The binder covered a surface of an actinomycete alkylmercury lyase formed mostly by loops. Two of these, one rich in proline and both containing a cysteine, offered nonpolar side chains and exposed backbone, with charged residues at the margins.

The target had the sequence: MNAPRRDPGVQILHVPDCPLVERLRLLLEECMAEIGTNERVDVLVGDYPSPTLLIDGIDVASGEPIRDGASCRLDLPTRTQILGALTGGREGRRARRAD

The starting design, a 94-residue minibinder, was: SARRKRIYREALRDLEPIYAEYLAEEDTAATWRRILRKVRRAVRKAWRKADPDDSEALESLAGIVHNLERAVRKGELRKALESQLDGLRKLIAR

Computed backbone of the complex, before any changes:
């Protein structure tokens, strides 16, 4: 099982064959295009609540750290949640690196 | 939207008794097929009432069926159905 990347970032986590993975990917792409970011998106396949958008270690849909599980979910993050996480996460990532 | 939430509430209302029926049965392949058929019927009912232009609602409804079809292939239908009900509750609560 792959651990999340040590460096903060934007990750999509999923198990194989969950139906809403592509919907999440498209929504993220739309949000990133809107704010003009080319941030790298890592895709990890493993035993996760699926699909999950993880930004700086936080499940964007819930506002909590990711929990163990290998179930397919319906609760994708909203556009507003994604935009907020992308903008707030970028500022936090810059500040932490400068540390 | 209010309409989208009403659709999710209607689906949840119809799915809860199906889940309760499932809990009372043996967890066998025959039961899985029967339960999934009932779920498909309940989801189709909600689908017909949904706004045909509300792609989010339609995708969520289809996602329920597809998530459960995947779960049947893995022998995990009971846990997966519970998860879909929780997902609907979260979507309604937004």
């Amino acid at each position: 099982m792959n651990a999340p990347r040590r460096d903060p970032g934007v990750q999509i986590l999923h198990v194989p064959d969950c139906p809403l993975v592509e919907r999440l990917r498209l929504l993220l792409e739309e949000c990133m295009a809107e704010i003009g970011t080319n941030e790298r998106v890592d895709v990890l396949v493993g035993d996760y609540p699926s699909p999950t958008l993880l930004i700086d270690g936080i499940d964007v849909a819930s506002g909590e750290p990711i929990r163990d599980g290998a179930s397919c979910r319906l609760d994708l993050p909203t556009r507003t949640q994604i935009l907020g996480a992308l903008t707030g996460g970028r500022e936090g990532r810059r500040a932490r690196r400068a540390d | 939207s209010a309409r989208r939430k009403r659709i999710y509430r209607e689906a949840l209302r119809d799915l809860e008794p199906i889940y309760a029926e499932y809990l009372a049965e043996e967890d066998t392949a025959a039961t899985w097929r029967r339960i999934l058929r009932k779920v498909r019927r309940a989801v189709r009912k909600a689908w017909r009432k949904a706004d045909p232009d509300d792609s989010e609602a339609l995708e969520s409804l289809a996602g329920i069926v597809h998530n459960l079809e995947r779960a049947v292939r893995k022998g995990e239908l009971r846990k997966a159905l519970e998860s879909q009900l929780d997902g609907l509750r979260k979507l309604i609560a937004r």

Helix 3 of the binder lay over the target's V15–P19 loop and reached its R23, while helix 4 and the tail followed the target from C72 to T78. Each step edited the binder and was compared with the baseline, the best design up to that point. All structures and effects described here came from computation, and none was measured in an experiment.

The first step was Q84I, in helix 4, where the glutamine had formed a hydrogen bond to the backbone of target C72. The edit was computed to be strongly unfavorable, and no reliable binding mode emerged. An isoleucine side chain cannot make that bond, and this design apparently had nothing to offset the loss.

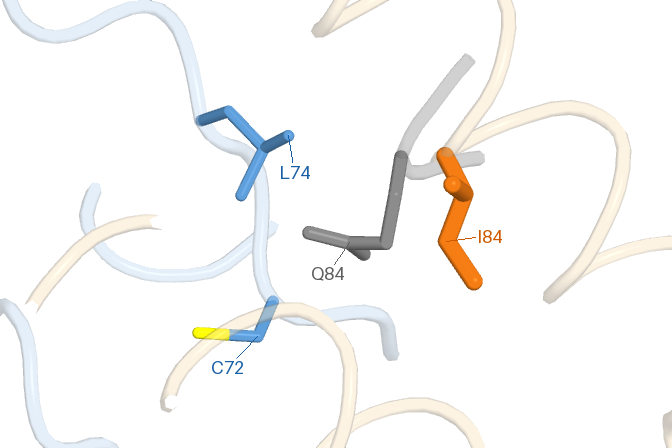
Q84I near target C72 and L74, with the old side chain in gray, the new one in orange and target residues in blue. Throughout, dashed lines are the polar contacts of just the one model drawn; some don't hold up in repeat predictions, and the text doesn't count them.

The next step combined E59F+R70F+G87F. Binder E59 had formed a salt bridge with target R23, binder R70 had covered target V15, D17, C18 and C72 while hydrogen bonding to the P16 backbone, and G87 had grazed target L74. The modelled interface deteriorated sharply, leaving the binder's placement uncertain. Lost polar contacts and crowding by the new rings were both plausible causes.

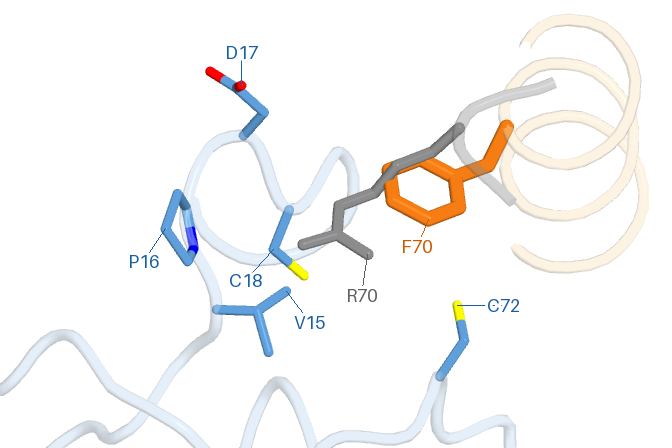
R70F beside target V15–C18 and C72.

G63A+K79R+Q84I followed. Binder G63 had only brushed target L74, K79 had had no stable partner, and Q84 had bonded to the target's C72 backbone. The combination was computed to be favorable and became the baseline. A63 now rested on target P19 and L20, I84 lay against target C72, and R79 hydrogen bonded to the backbone of target D68, G69 and A70. Along helix 3, binder S55 and E56 picked up target R23, while binder R70 gave up its bond to target P16. Since Q84I had been harmful alone, one or both companion edits probably compensated, with the arginine perhaps supplying a new backbone anchor.

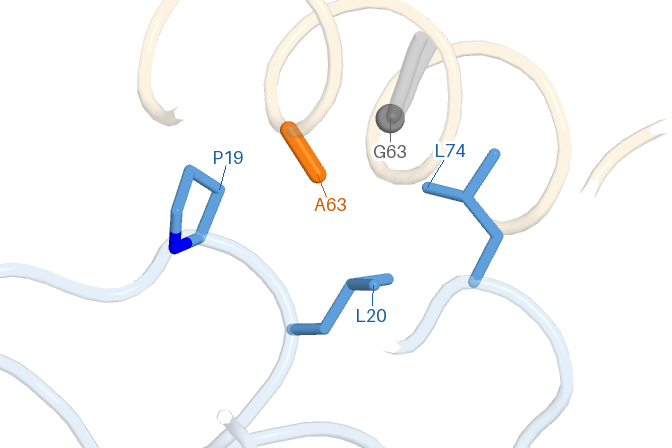
G63A with target P19, L20 and L74.

In helix 3, N67M replaced an asparagine that touched target C72. The modelled interface was essentially unchanged, and the edit was not retained. Methionine extended to target V15 and S71 as well as C72, but the broader contact brought no evident benefit.

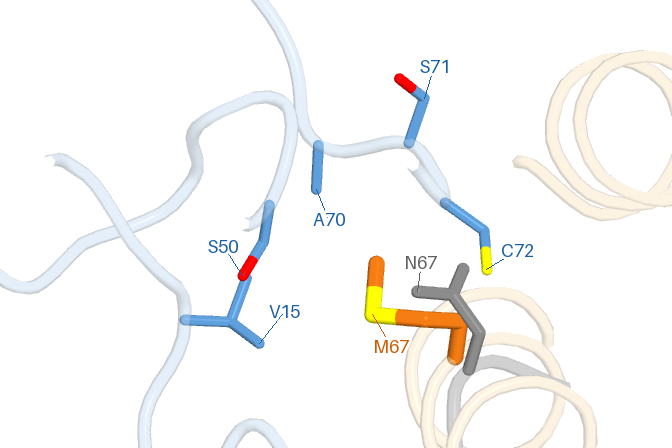
N67M among target V15, S50 and A70–C72.

K90D exchanged the helix 4 lysine that lay against target D75. This was computed to be highly unfavorable. The shorter aspartate scarcely reached D75, and putting a negative charge where a positive one had faced this carboxylate probably turned attraction into repulsion.

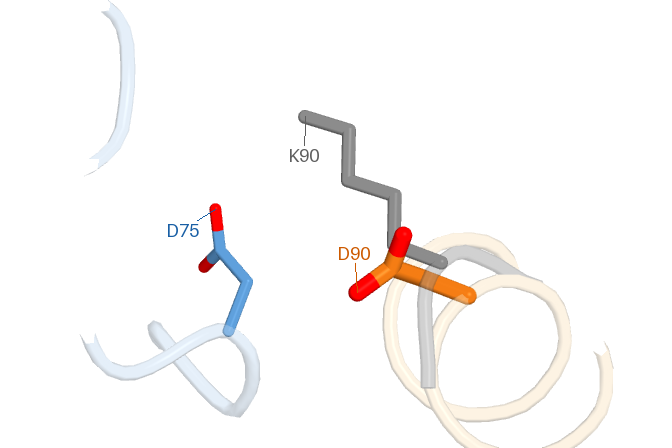
K90D opposite target D75.

A63Y was then tried at the alanine that sat on target P19 and L20. A severe deterioration of the modelled interface followed, and the complex could not be predicted with confidence. The site had accommodated glycine and alanine, which suggested that helix 3 passed too close to the target for a tyrosine ring.

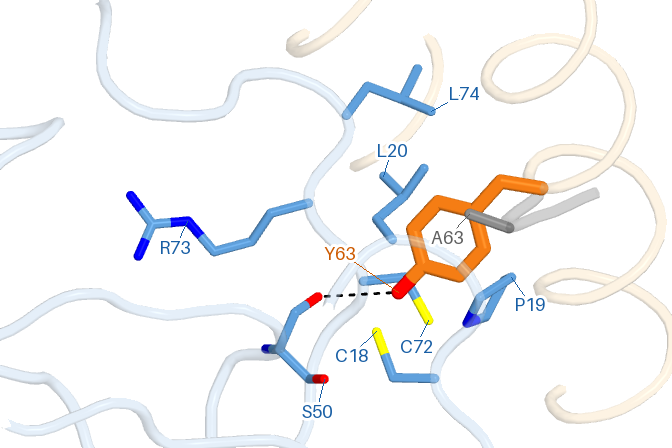
A63Y amid target C18–L20, S50 and C72–L74.

With I84H, the isoleucine resting against target C72 became a histidine. The modelled interface deteriorated markedly. Histidine touched target C72 and L74, but the binder shifted, losing the hydrogen bonds from its S55 to target R23 and from its H66 to the target's P16 backbone, along with the contact between its A62 and target P19. The rigid ring seemed to fit only at the expense of helix 3.

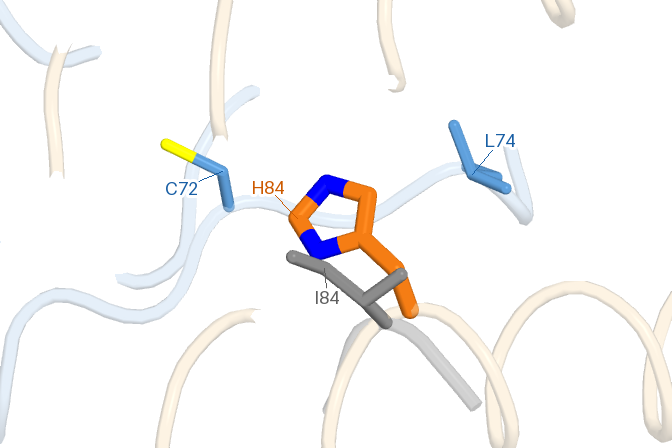
I84H next to target C72 and L74.

The following step was H66Y+K74N+K90E. Binder H66 had bonded to the backbone of target P16 and touched D17 and P19, binder K74 had formed a salt bridge with target D47, and K90 had met target D75. Together the edits were computed to be very unfavorable. Tyrosine preserved the histidine's contacts, but N74 lost hold of the target and E90 placed an acid against target D75. The charge changes were thus the likelier cause, in keeping with K90D.

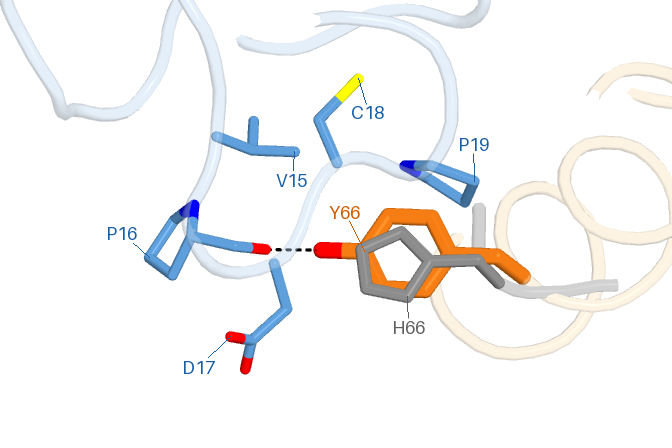
H66Y along the target's V15–P19 loop.

R79N+L91F altered helix 4, where R79 had bonded to the backbone of target D68–A70 and L91 had leaned on target L74. The modelled interface deteriorated greatly. N79 made no lasting contact, F91 only skimmed target L74, and binder K90 and R94 came away from target D75 and L76. Asparagine was probably too short to reach the loop, and phenylalanine may have displaced the end of the helix.

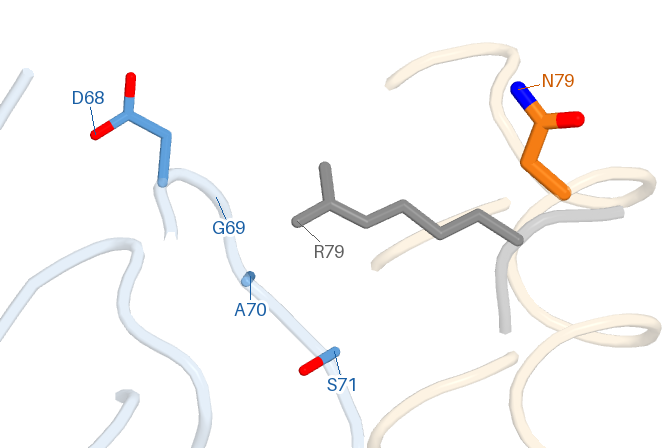
R79N facing target D68–S71.

At the binder's C terminus, R94N removed an arginine that touched target D75 and hydrogen bonded to the L76 backbone. The edit was computed to be unfavorable. Asparagine found no consistent partner, suggesting that arginine's reach, and perhaps its charge, mattered even outside the helices.

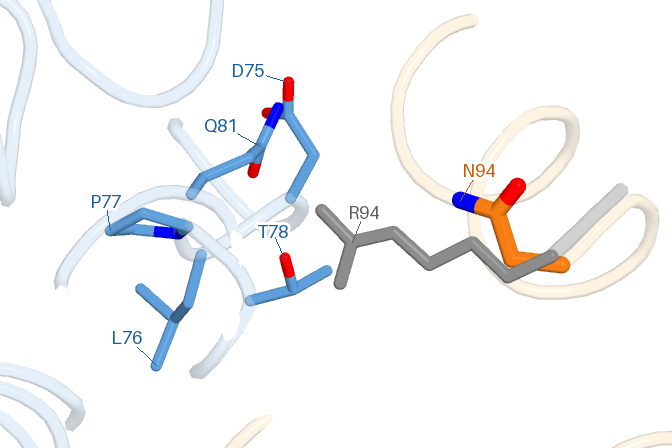
R94N near target D75–T78 and Q81.

Next came R70E+L88I+L91T. In this baseline, binder R70 touched target V15 and formed a salt bridge with target D47, while both leucines contacted target L74. The set was computed to be strongly unfavorable and gave no dependable model of the complex. Glutamate could have repelled D47, and the β-branched replacements could have covered L74 less well, but their shares could not be separated.

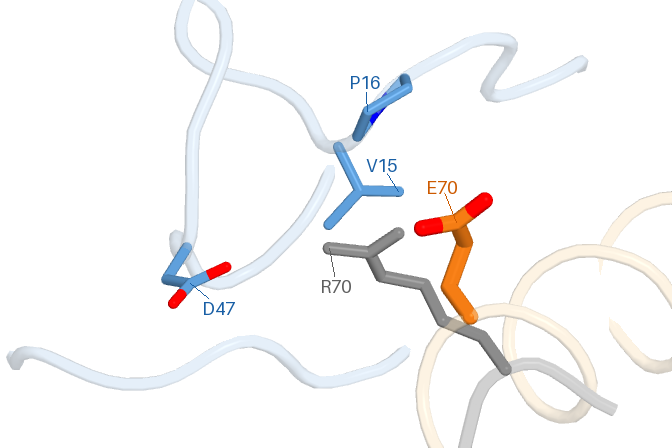
R70E with target V15, P16 and D47.

L68S changed a helix 3 leucine that had no persistent contact with the target. The modelled interface improved, and the edit entered the baseline. Serine did not engage the target either, so the contacts offered no explanation, although an indirect effect through the binder's own packing was possible.

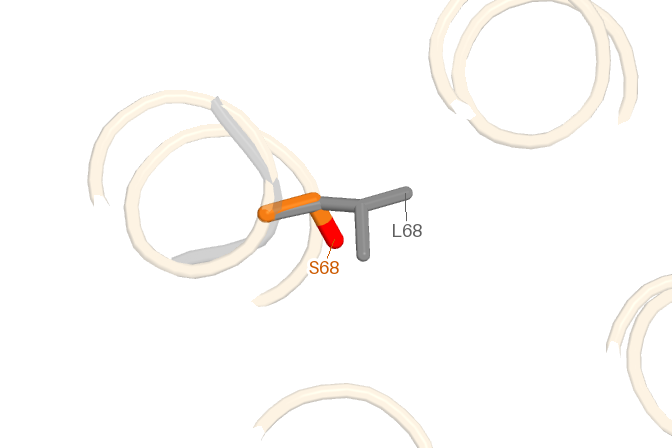
L68S, with no target residue close enough to be drawn.

S60L+S83L+L88N involved both interface helices. Binder S60 had lightly touched target L20 and L74, S83 had lain against target C72 and bonded to its backbone, and L88 had covered target L74. The modelled interface deteriorated substantially, with no trustworthy placement of the binder. The edits removed a hydroxyl beside the target backbone and put an amide against a leucine, either of which could have been costly.

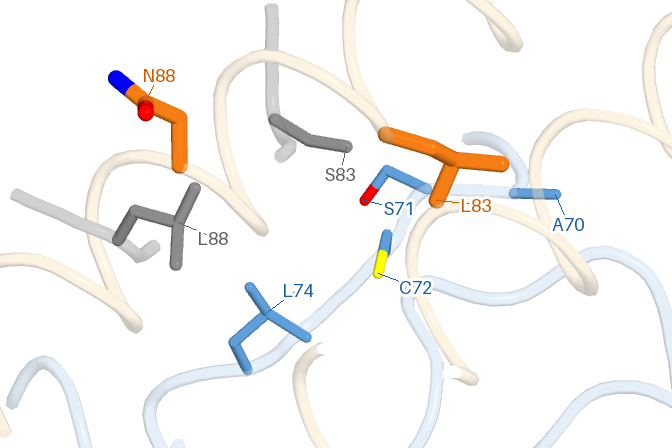
S83L and L88N, laid onto the earlier design's pose, near target A70–C72 and L74.

In S60I+H66F, the edited residues were the serine at the edge of target L20 and L74 and the histidine that bonded to target P16 and touched D17 and P19. The pair was computed to be favorable and was carried forward. I60 settled against both target leucines, while F66 gave up the hydrogen bond and spread over target V15, D17, C18 and P19. Binder A62 and A63 lost touch with target P19, and R79 released target D68, whereas binder L91 and R94 reached target D75 and T78. Better nonpolar coverage probably outweighed the losses, though neither edit was tested alone.

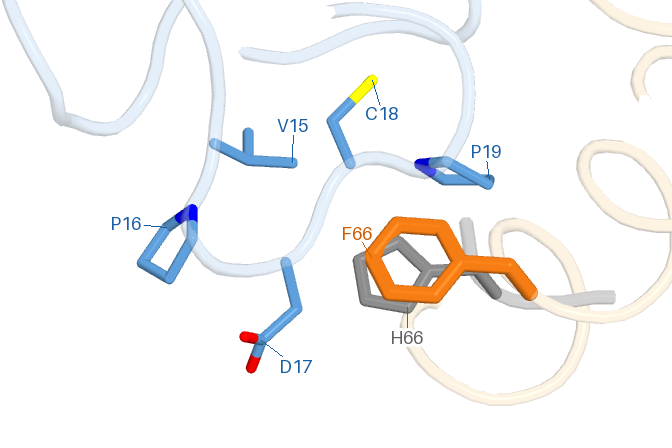
H66F beside target V15–P19.

N67M+A80I paired the earlier edit of the asparagine on target C72 with a change to a helix 4 alanine that had no regular target contact. The modelled interface improved, making this the baseline. M67 contacted target S71 and C72, and I80 also met S71. Binder S83 gained contact with target S71 and a hydrogen bond to the C72 backbone, while L91 left target D75. The earlier neutrality of N67M pointed toward A80I or cooperation between the two, but the baseline had changed in the meantime.

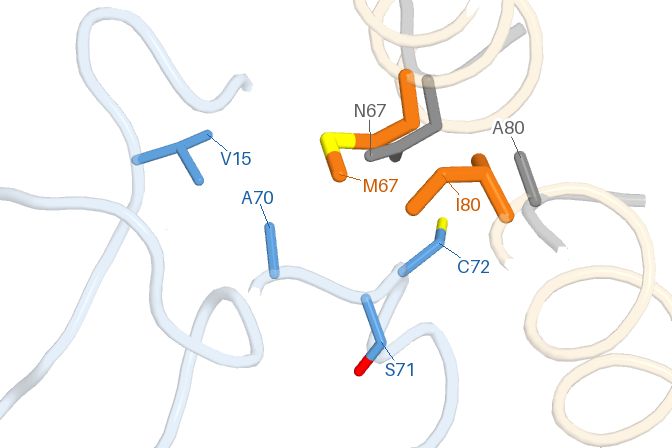
N67M and A80I around target V15 and A70–C72.

S55E replaced the helix 3 serine that hydrogen bonded to target R23. It was computed to be about neutral and was not adopted. Despite its complementary charge, glutamate made only glancing contact with R23, perhaps because binder E56 and E59 already occupied that arginine.

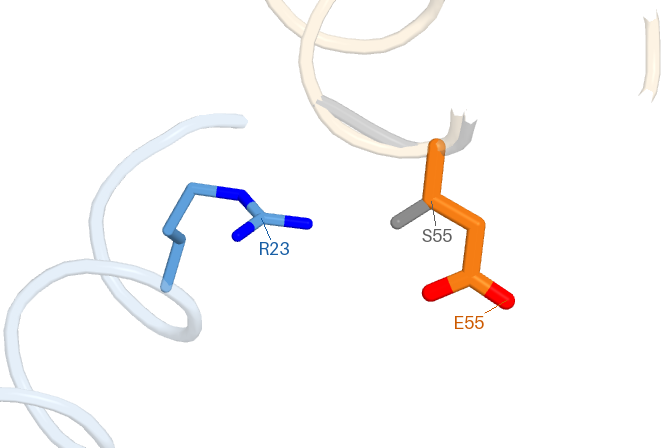
S55E near target R23.

S83M substituted the serine that touched target S71 and C72 and bonded to the C72 backbone. The modelled interface deteriorated. Methionine kept the contact with S71 but lost both interactions with C72, and renewed contact between binder L91 and target D75 did not make up for this. A small hydroxyl-bearing residue seemed better suited to this close approach to the backbone.

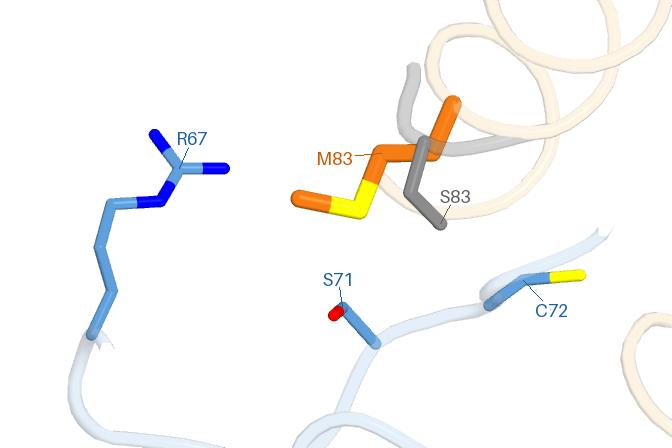
S83M with target R67, S71 and C72.

Another step combined I64R+R70K+K74Y in helix 3. Binder I64 had rested on target L74, binder R70 had touched target V15, and both R70 and binder K74 had formed salt bridges with target D47. The result was computed to be highly unfavorable, and the binding mode was no longer well defined. Placing a charge against the target's leucine and weakening the pairing with D47 may both have contributed.

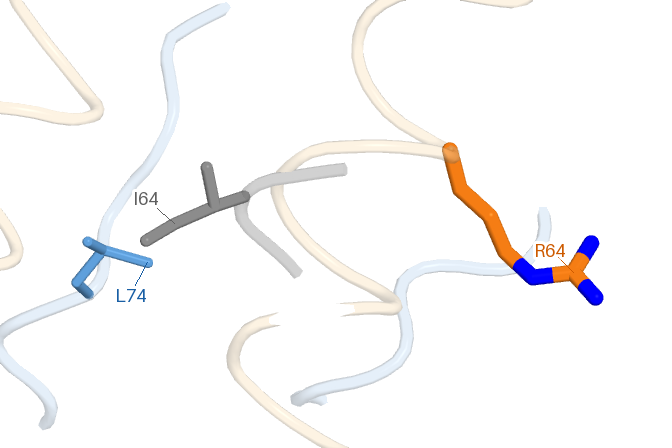
I64R, laid onto the earlier design's pose, beside target L74.

The best design overall therefore carried S60I+G63A+H66F+N67M+L68S+K79R+A80I+Q84I. Its interface was predicted with confidence and was computed to be far more favorable than that of the starting design.

Its sequence was: SARRKRIYREALRDLEPIYAEYLAEEDTAATWRRILRKVRRAVRKAWRKADPDDSEALEILAAIVFMSERAVRKGELRRILESILDGLRKLIAR

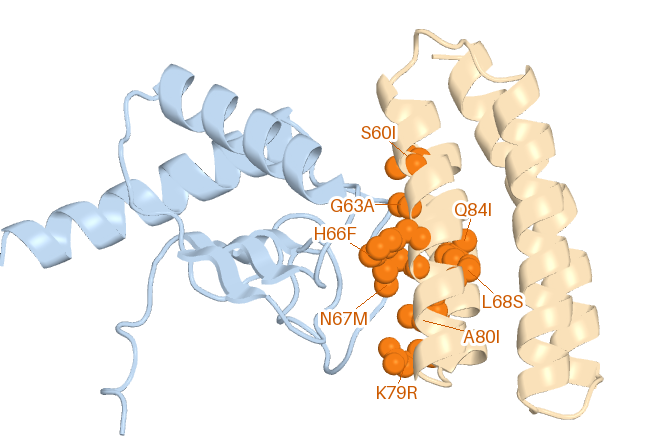
The final complex, with the target in pale blue, the binder in pale orange and side chains that differ from the start as orange spheres.

The predictions favored a nonpolar center on the binder. Aliphatic residues at positions 60, 64, 88 and 91 surrounded target L74, a small alanine at 63 sat against target L20, and phenylalanine at 66 covered the V15–P19 loop. Target S71 and C72 accepted the binder's M67, I80 and I84, each of which proved favorable only in combination with other edits. Serine at 83 and arginines at 79 and 94 held the exposed target backbone. At the rim, the favored design had complementary charges, with binder E56 and E59 facing target R23, binder R70 and K74 facing target D47, and binder K90 facing target D75.

Single edits argued most directly against an acid at binder position 90, tyrosine at 63, histidine at 84, methionine at 83 and asparagine at 94. Combined edits suggested, less firmly, avoiding polar residues around target L74, a shorter side chain at 79, and the loss of positive charge near target D47.